User: How can an antibody grip a surface where nonpolar side chains sit among acids and bases, covering the oily parts without stranding a charge? That is the problem posed by this largely helical site on a bacterial putative Fis-like DNA-binding protein.

Target: MTREGPLAACVKTALERYFRQLDGEKATDLYDMVLAQIEKPLLEMVMSHVQSNQCKAAEILGINRNTLRKKLRAHGLSNDKPRKRPRRRK

Starting antibody Fv: VH: EVQLVQSGAEVKKPGSSVKVSCKASGGNFTAAPISWVRQAPGQGLEWMGVIIVIFGYANYAQKFQGRVTITADESTSTAYMELSSLRSEDTAVYYCARMLGPSFYSALAYWGQGTLVTVSS VL: NFMLTQPHSVSESPGKTVTISCTRSSGSITDSYVQWYQQRPGSAPTTVIYENNKLFSGVPDRFSGSIDSSSNSASLTISGLKTEDEADYYCQSSDYLFRTTVFGGGTKLTVL

Co-folded model of the target and the binder:
Amino acid sequence: MTREGPLAACVKTALERYFRQLDGEKATDLYDMVLAQIEKPLLEMVMSHVQSNQCKAAEILGINRNTLRKKLRAHGLSNDKPRKRPRRRK
Amino acid sequence: EVQLVQSGAEVKKPGSSVKVSCKASGGNFTAAPISWVRQAPGQGLEWMGVIIVIFGYANYAQKFQGRVTITADESTSTAYMELSSLRSEDTAVYYCARMLGPSFYSALAYWGQGTLVTVSS
Amino acid sequence: NFMLTQPHSVSESPGKTVTISCTRSSGSITDSYVQWYQQRPGSAPTTVIYENNKLFSGVPDRFSGSIDSSSNSASLTISGLKTEDEADYYCQSSDYLFRTTVFGGGTKLTVL
Repeated sequence: MTREGPLAACVKTALERYFRQLDGEKATDLYDMVLAQIEKPLLEMVMSHVQSNQCKAAEILGINRNTLRKKLRAHGLSNDKPRKRPRRRK
Repeated sequence: EVQLVQSGAEVKKPGSSVKVSCKASGGNFTAAPISWVRQAPGQGLEWMGVIIVIFGYANYAQKFQGRVTITADESTSTAYMELSSLRSEDTAVYYCARMLGPSFYSALAYWGQGTLVTVSS
Repeated sequence: NFMLTQPHSVSESPGKTVTISCTRSSGSITDSYVQWYQQRPGSAPTTVIYENNKLFSGVPDRFSGSIDSSSNSASLTISGLKTEDEADYYCQSSDYLFRTTVFGGGTKLTVL
């Protein structure tokens, strides 16, 4: 029996399978790989909820608009065209 | 030892789609990601995307977002790459590669033999 | 994304040593591992060096990899050059921002 909510249970279930399926191989970069999987559906659902309004999405997510824009681009959820190099405007 | 065998060469018309298969044997198919890399005639290697098989999570190069879909079927130990809206510049040899370890940042260690896709009118 | 720049071609005589460079355009070469691949004509690539300087199984120890942070580059060095080393060589690294793989443009090695 667990008191955890469904989101935490899903993460645990996925990771139990992950460690079982490694078959003795050494896990690396797991934090980033798990984060990417959670981050993408989070962004998809929030953007759908606000009908692609990035200002409203940023407010709901509690992150600034530039951070949101970068994350959307990293997950292929942006309308922006790719640039040759990352911008350095901070 | 890991071996990857890809589906045969294909000739396609512009605007159509192609789906290339990559069947793995040896080792644990689920334990490592599968990348797809293409090479146009006389050109270098171009990474298209990767699937983390164990999670069913795929990530793609920005150039191919919206046109490429990478999937895996654990029951047949087979990965697939589908490229839609084909153009003449998509003529290339398409390779699958199994990563060395569980991270998709690891080396592309084991390569399939390649699949020539020719797009011509 | 950053780019990895390699010389288009290099050549050297049998028995000598050749070095192929791989320069990263932005960010640090030390931000992620560098891998090296060999591709002979008509064949799939094969792994030579992984994780900057580790030799892949079955690759002769006359192949080595190194990182130079001051020039923001990686190098593949082949000593005791043999005619069978004639191939195209690609460096590769990862872009952690976009979770992607980046290849260098490739270098044709000719053994004269």

Model: Comparing variants lets us weigh shape against charge. All structures and outcomes here are a model's predictions, plausible but unconfirmed by experiment. Each round is compared with the working design, the best variant so far. Antibody residues carry VH or VL, unprefixed residues belong to the target, and numbering is sequential along each chain.

User: What does VH T30→V do?

Model: Predicted affinity is about the same, so threonine stays. Both side chains rest against Q21 from CDR-H1, suggesting that the hydroxyl adds little.

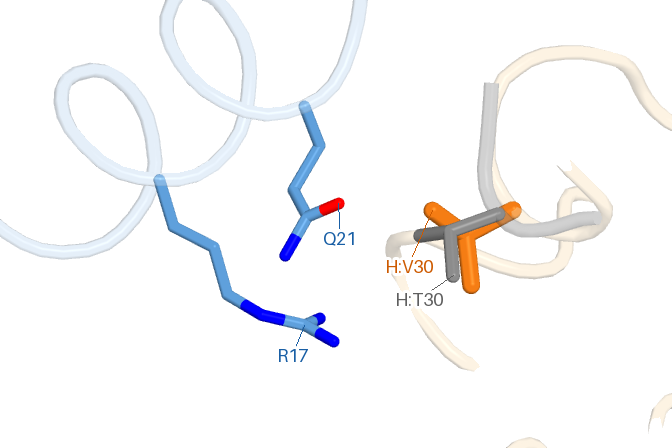
VH T30→V near R17 and Q21, with the old side chain gray, the new one orange and target residues blue. Here and below, any dashes link polar atoms that lie close in one sampled model; a bond that most other predictions lack is treated as absent in the text.

User: And VH F55→R with VH L100→K?

Model: The pair comes out far behind in the prediction, with no reliable pose. VH F55 in CDR-H2 lies against Y18, L30 and Q37, while VH L100 in CDR-H3 only grazes E25. Putting charge on that largely nonpolar patch is a plausible cause, though neither change is isolated.

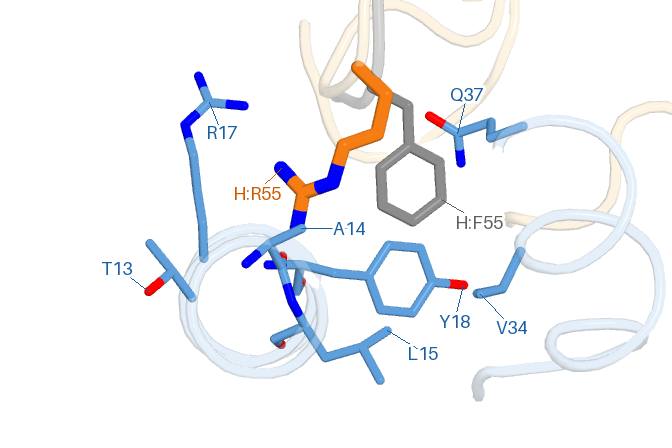
VH F55→R laid onto the earlier pose, near A14, Y18, V34 and Q37.

User: What about VH I54→Q with VL L97→V?

Model: They are expected to reduce affinity. VH I54 nestles against R17, Y18 and Q21, its backbone hydrogen-bonding to R17, whereas VL L97 in CDR-L3 hardly reaches A74. Glutamine may be too polar there, but the variant's placement is too uncertain to tell.

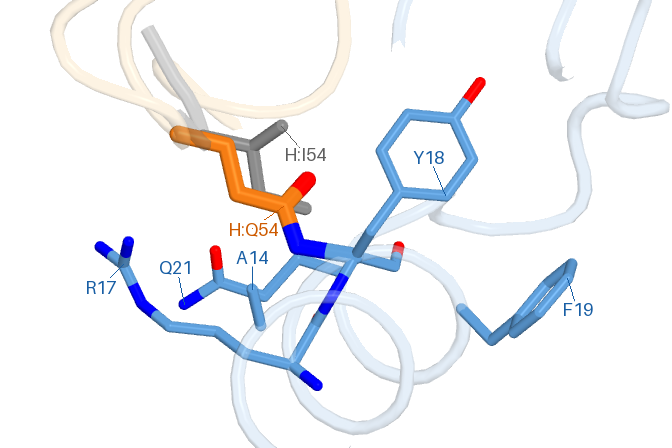
VH I54→Q beside R17, Y18 and Q21.

User: How does VH I54→F fare with VH F55→R?

Model: Predicted affinity falls sharply, and no dependable complex emerges. Both original residues touch Y18, so extra bulk beside a new charge may disrupt their shared packing.

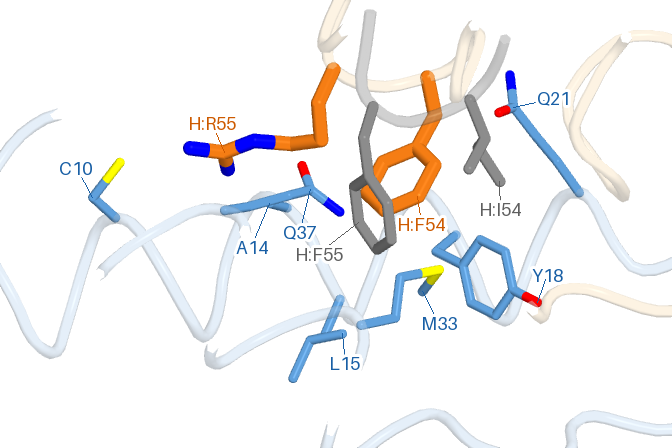
VH I54→F and VH F55→R around A14, Y18, Q21 and Q37.

User: What happens with VH P102→D?

Model: This change alone is expected to reduce affinity greatly. The CDR-H3 proline sits against L22, E25 and K26. Aspartate's contacts cannot be trusted, but it probably loosens the loop and brings negative charge toward E25.

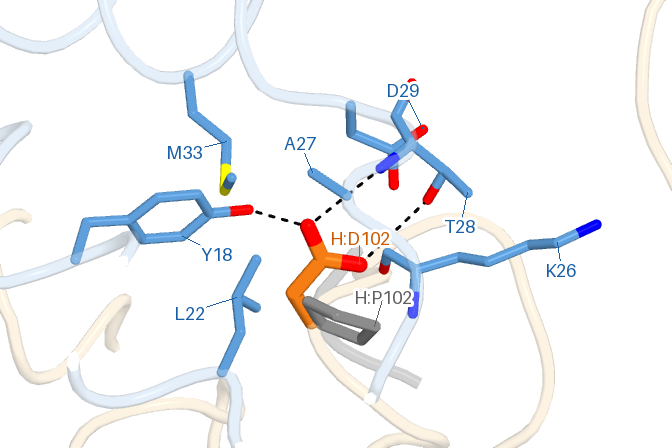
VH P102→D among Y18, L22, K26 and D29.

User: And VH F104→N with VL F98→E?

Model: The prediction is roughly a tie, so the start remains the working design. VH position 104 skims M33 either way. VL E98 trades aromatic packing on R73 and A74 for a salt bridge to R73, perhaps an even exchange.

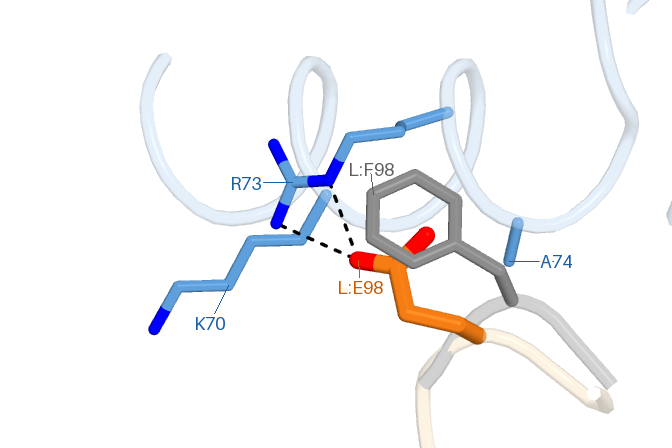
VL F98→E near K70, R73 and A74.

User: What does VL Y96→R do?

Model: It comes out ahead in the prediction and enters the working design. Tyrosine only brushes D29, while arginine forms a salt bridge with it. A long, positive side chain appears to suit this acidic stretch.

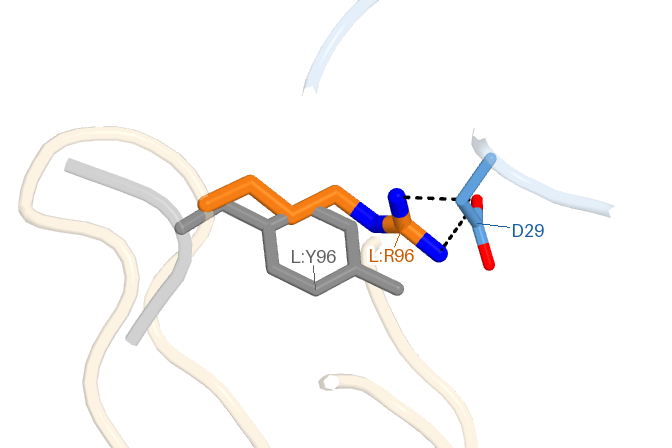
VL Y96→R beside D29.

User: How about VH T30→Y with VH I54→E?

Model: These are expected to reduce affinity and are dropped. VH Y30 still meets Q21, but VH E54 retains only Y18, losing Q21 and the backbone bond to R17. VH N28 also leaves D23. The thinner CDR-H2 contact may explain the decline.

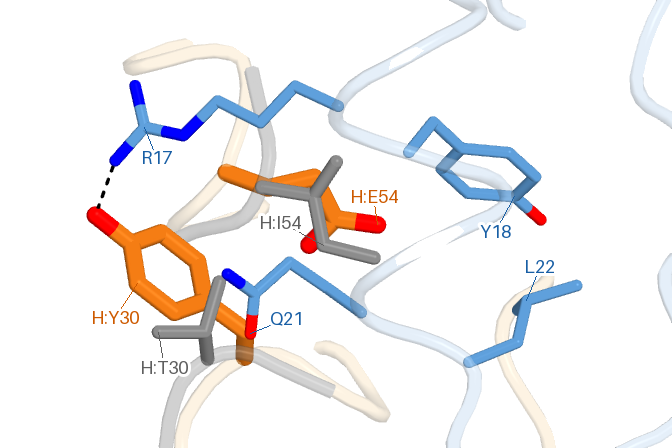
VH T30→Y and VH I54→E near R17, Y18, Q21 and L22.

User: What if VH P102→D accompanies VL R99→K?

Model: The variant falls far behind in the prediction and cannot be placed reliably. VL R99 lies along D32 and A36 and forms salt bridges with D32 and E39. Lysine preserves its charge, and the proline replacement, already damaging alone, could account for the result.

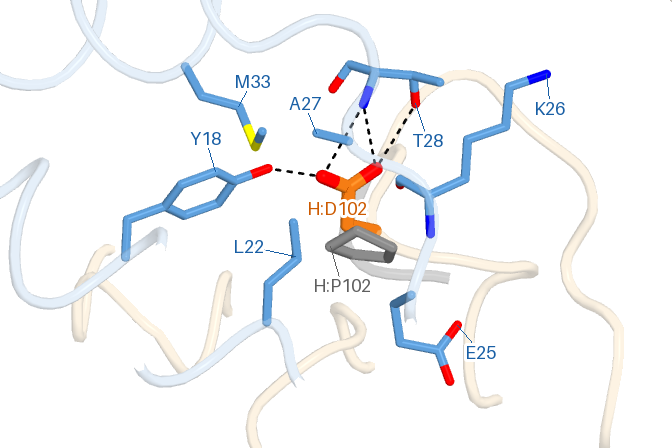
VH P102→D near Y18, L22, E25 and K26.

User: And VH I54→M with VL R99→W?

Model: Modelled affinity drops, so neither is kept. Methionine preserves isoleucine's contacts. Tryptophan covers D32, A36 and H75 but gives up arginine's salt bridges. That may be the cost, even though VL R96 now pairs with D32.

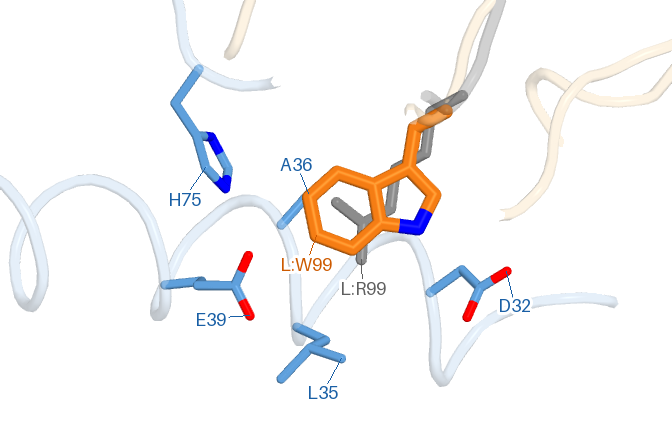
VL R99→W among D32, A36, E39 and H75.

User: What about VL R99→S alone?

Model: It comes out behind in the prediction. Serine, presumably too short, holds no lasting contact where arginine reaches D32, A36 and E39. New contacts from VH F55 and VL R96 apparently fail to compensate.

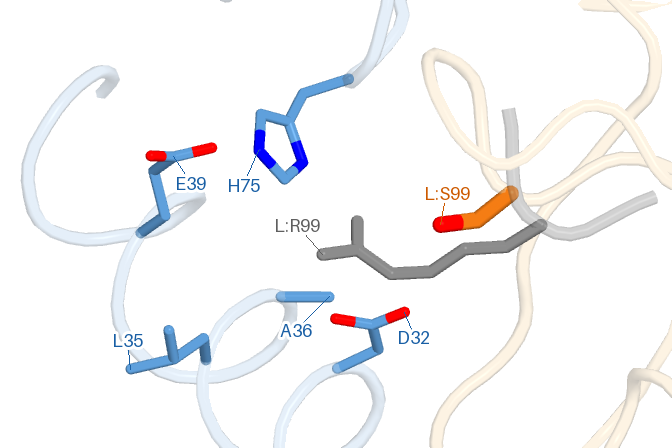
VL R99→S near D32, A36 and E39.

User: How do VL L97→E and VL R99→Y fare?

Model: Together they are expected to enhance affinity, and both carry forward. Glutamate replaces a glancing touch on A74 with packing and a salt bridge at K70. Tyrosine loses arginine's salt bridges but lies against D32, A36, E39 and H75, hydrogen-bonding to E39. VH Y57 also gains a hydrogen bond to the A36 backbone. Either change, or both, could supply the gain.

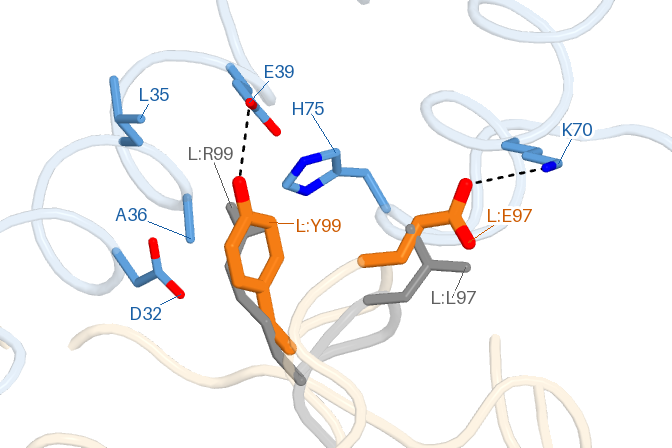
VL L97→E and VL R99→Y with D32, E39, K70 and H75.

User: And VH M99→P with VL Y99→R?

Model: That combination trails the working design in the prediction. VH position 99 has no persistent target contact either way. Arginine recovers its salt bridges but loses H75, and VH Y57 loses its bond to A36. This may favor tyrosine, although proline could also distort CDR-H3.

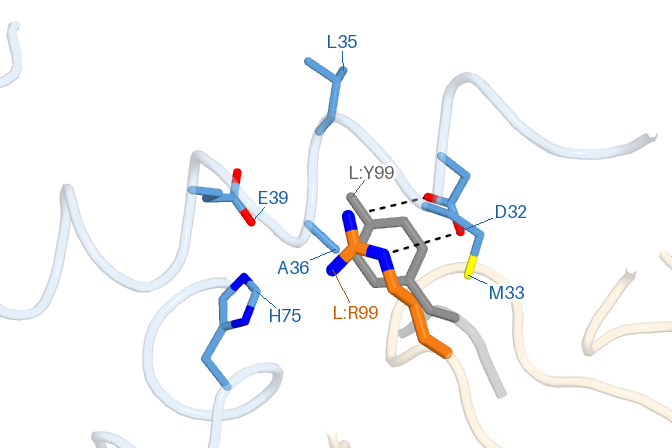
VL Y99→R beside D32, A36, E39 and H75.

User: What do VH A31→I and VH G101→S do?

Model: The prediction puts them ahead, and both are kept. In CDR-H1, alanine reaches only L22, while isoleucine spans Y18, Q21 and L22, and nearby VH N28 gains hydrogen bonds to Q21. VH S101 just skirts E25 and T28. Fuller nonpolar packing is the likelier explanation, though serine may contribute.

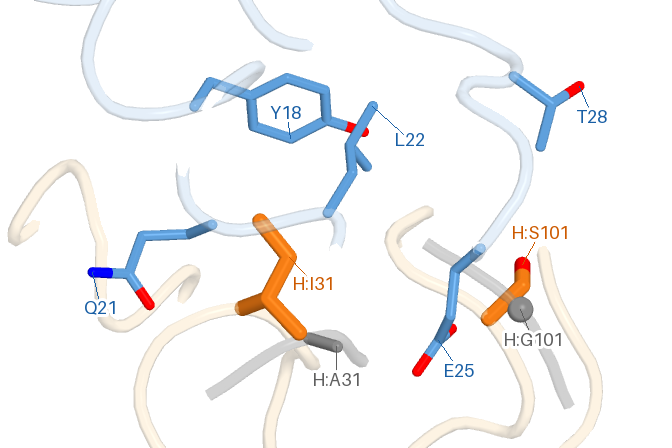
VH A31→I and VH G101→S near Y18, Q21, L22, E25 and T28.

User: How about VH P33→V with VH F55→W?

Model: They are expected to enhance affinity and join the working design. VH F55 at this stage touches A14, Y18 and Q37. Tryptophan spreads across A14, L15, Y18, M33 and V34 and hydrogen-bonds to the A14 backbone, so its larger ring seems to suit the patch. Elsewhere, VH F104 gains A36, VH P102 loses L22, and VL R96 loses its D29 bridge. VH position 33 makes no stable contact but could act indirectly.

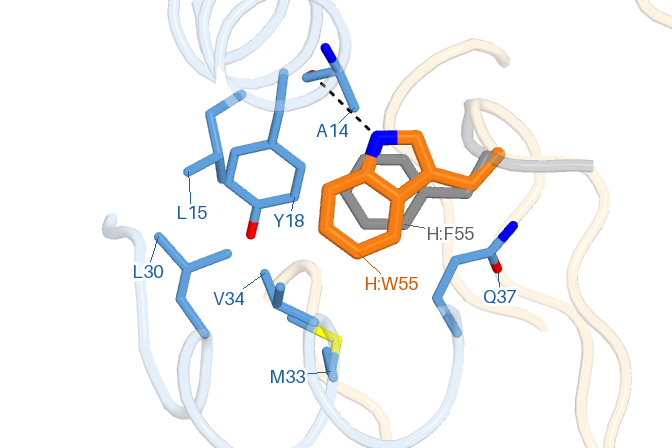
VH F55→W among A14, L15, Y18, M33 and V34.

User: And VH S103→H with VL R96→D?

Model: A large loss of affinity is predicted. Histidine keeps serine's hydrogen bond to D29 but loses T28. Aspartate turns a salt bridge with D32 into a meeting of negative charges, a likely penalty. The VH R98 bridge to E25 also disappears.

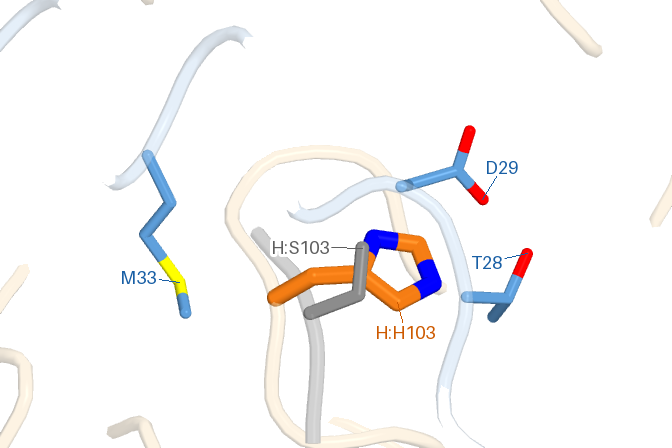
VH S103→H near T28, D29 and M33.

User: What about VH Y105→E with VL F98→I?

Model: This round comes out far behind in the prediction. VH Y105 rests on D29 and D32 and hydrogen-bonds to D32, whereas glutamate brings its negative charge close to both. Repulsion probably matters, though VL I98 also loses R73 and VH S103 loses its bond to D29.

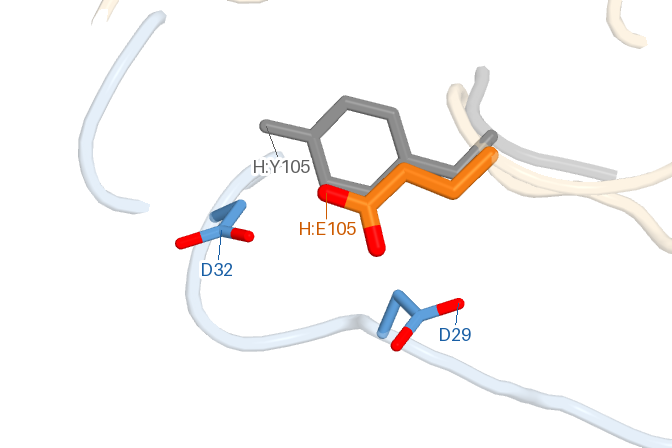
VH Y105→E beside D29 and D32.

User: How do VH W55→M and VH S101→L compare?

Model: Expected affinity is essentially unchanged, so the working design stands. Methionine covers less, touching M33 and Q37 and bonding to Q37 through its backbone. Leucine turns faint contacts with K26 and T28 into packing, possibly offsetting that loss.

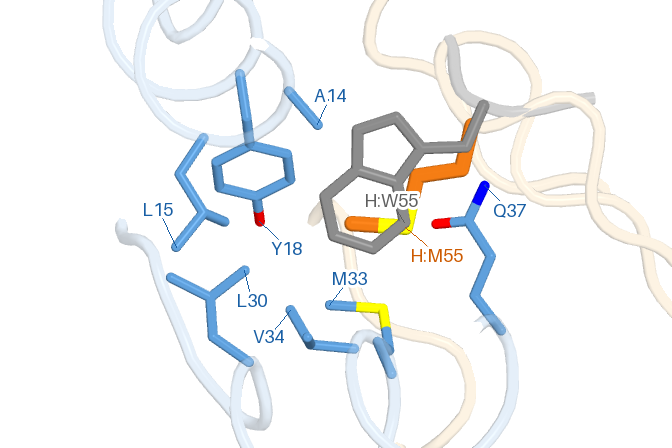
VH W55→M near A14, Y18, M33 and Q37.

User: Which design ranks highest overall?

Model: The one carrying VH A31→I, VH P33→V, VH F55→W, VH G101→S, VL Y96→R, VL L97→E and VL R99→Y. It comes out far ahead of the start in the prediction, with a confidently modelled interface.

Its sequence: VH: EVQLVQSGAEVKKPGSSVKVSCKASGGNFTIAVISWVRQAPGQGLEWMGVIIVIWGYANYAQKFQGRVTITADESTSTAYMELSSLRSEDTAVYYCARMLSPSFYSALAYWGQGTLVTVSS VL: NFMLTQPHSVSESPGKTVTISCTRSSGSITDSYVQWYQQRPGSAPTTVIYENNKLFSGVPDRFSGSIDSSSNSASLTISGLKTEDEADYYCQSSDREFYTTVFGGGTKLTVL

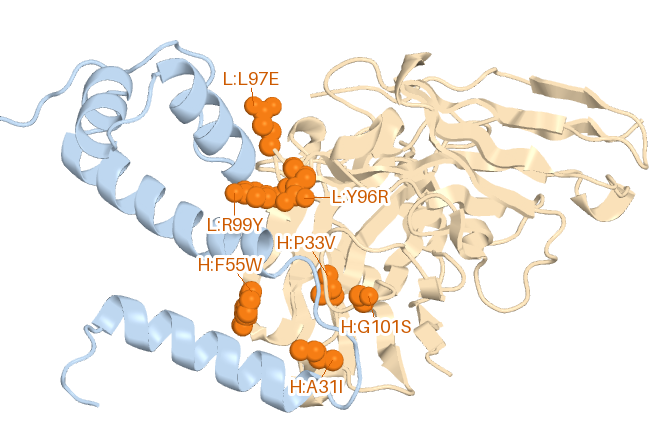
The whole complex, with the target pale blue, the antibody pale orange and side chains that differ from the start as orange spheres.

User: So what does this target want from a binder?

Model: The predictions favor nonpolar coverage around Y18 and M33, supplied by VH I31, VH I52, VH I54 and VH W55, with VH P102 preserved. Near acidic D29 and D32, they favor hydrogen-bond donors, VH S103 and VH Y105, and positive VL R96. Around K70 and H75, they favor acidic VL E97 together with VL Y99, which combines ring packing with a hydrogen bond to E39.

They argue against aspartate at VH 102 and serine at VL 99. Less directly, because the evidence comes from paired changes, they disfavor arginine at VH 55, replacing VH I54, and acids at VL 96 or VH 105, where the target is already negative.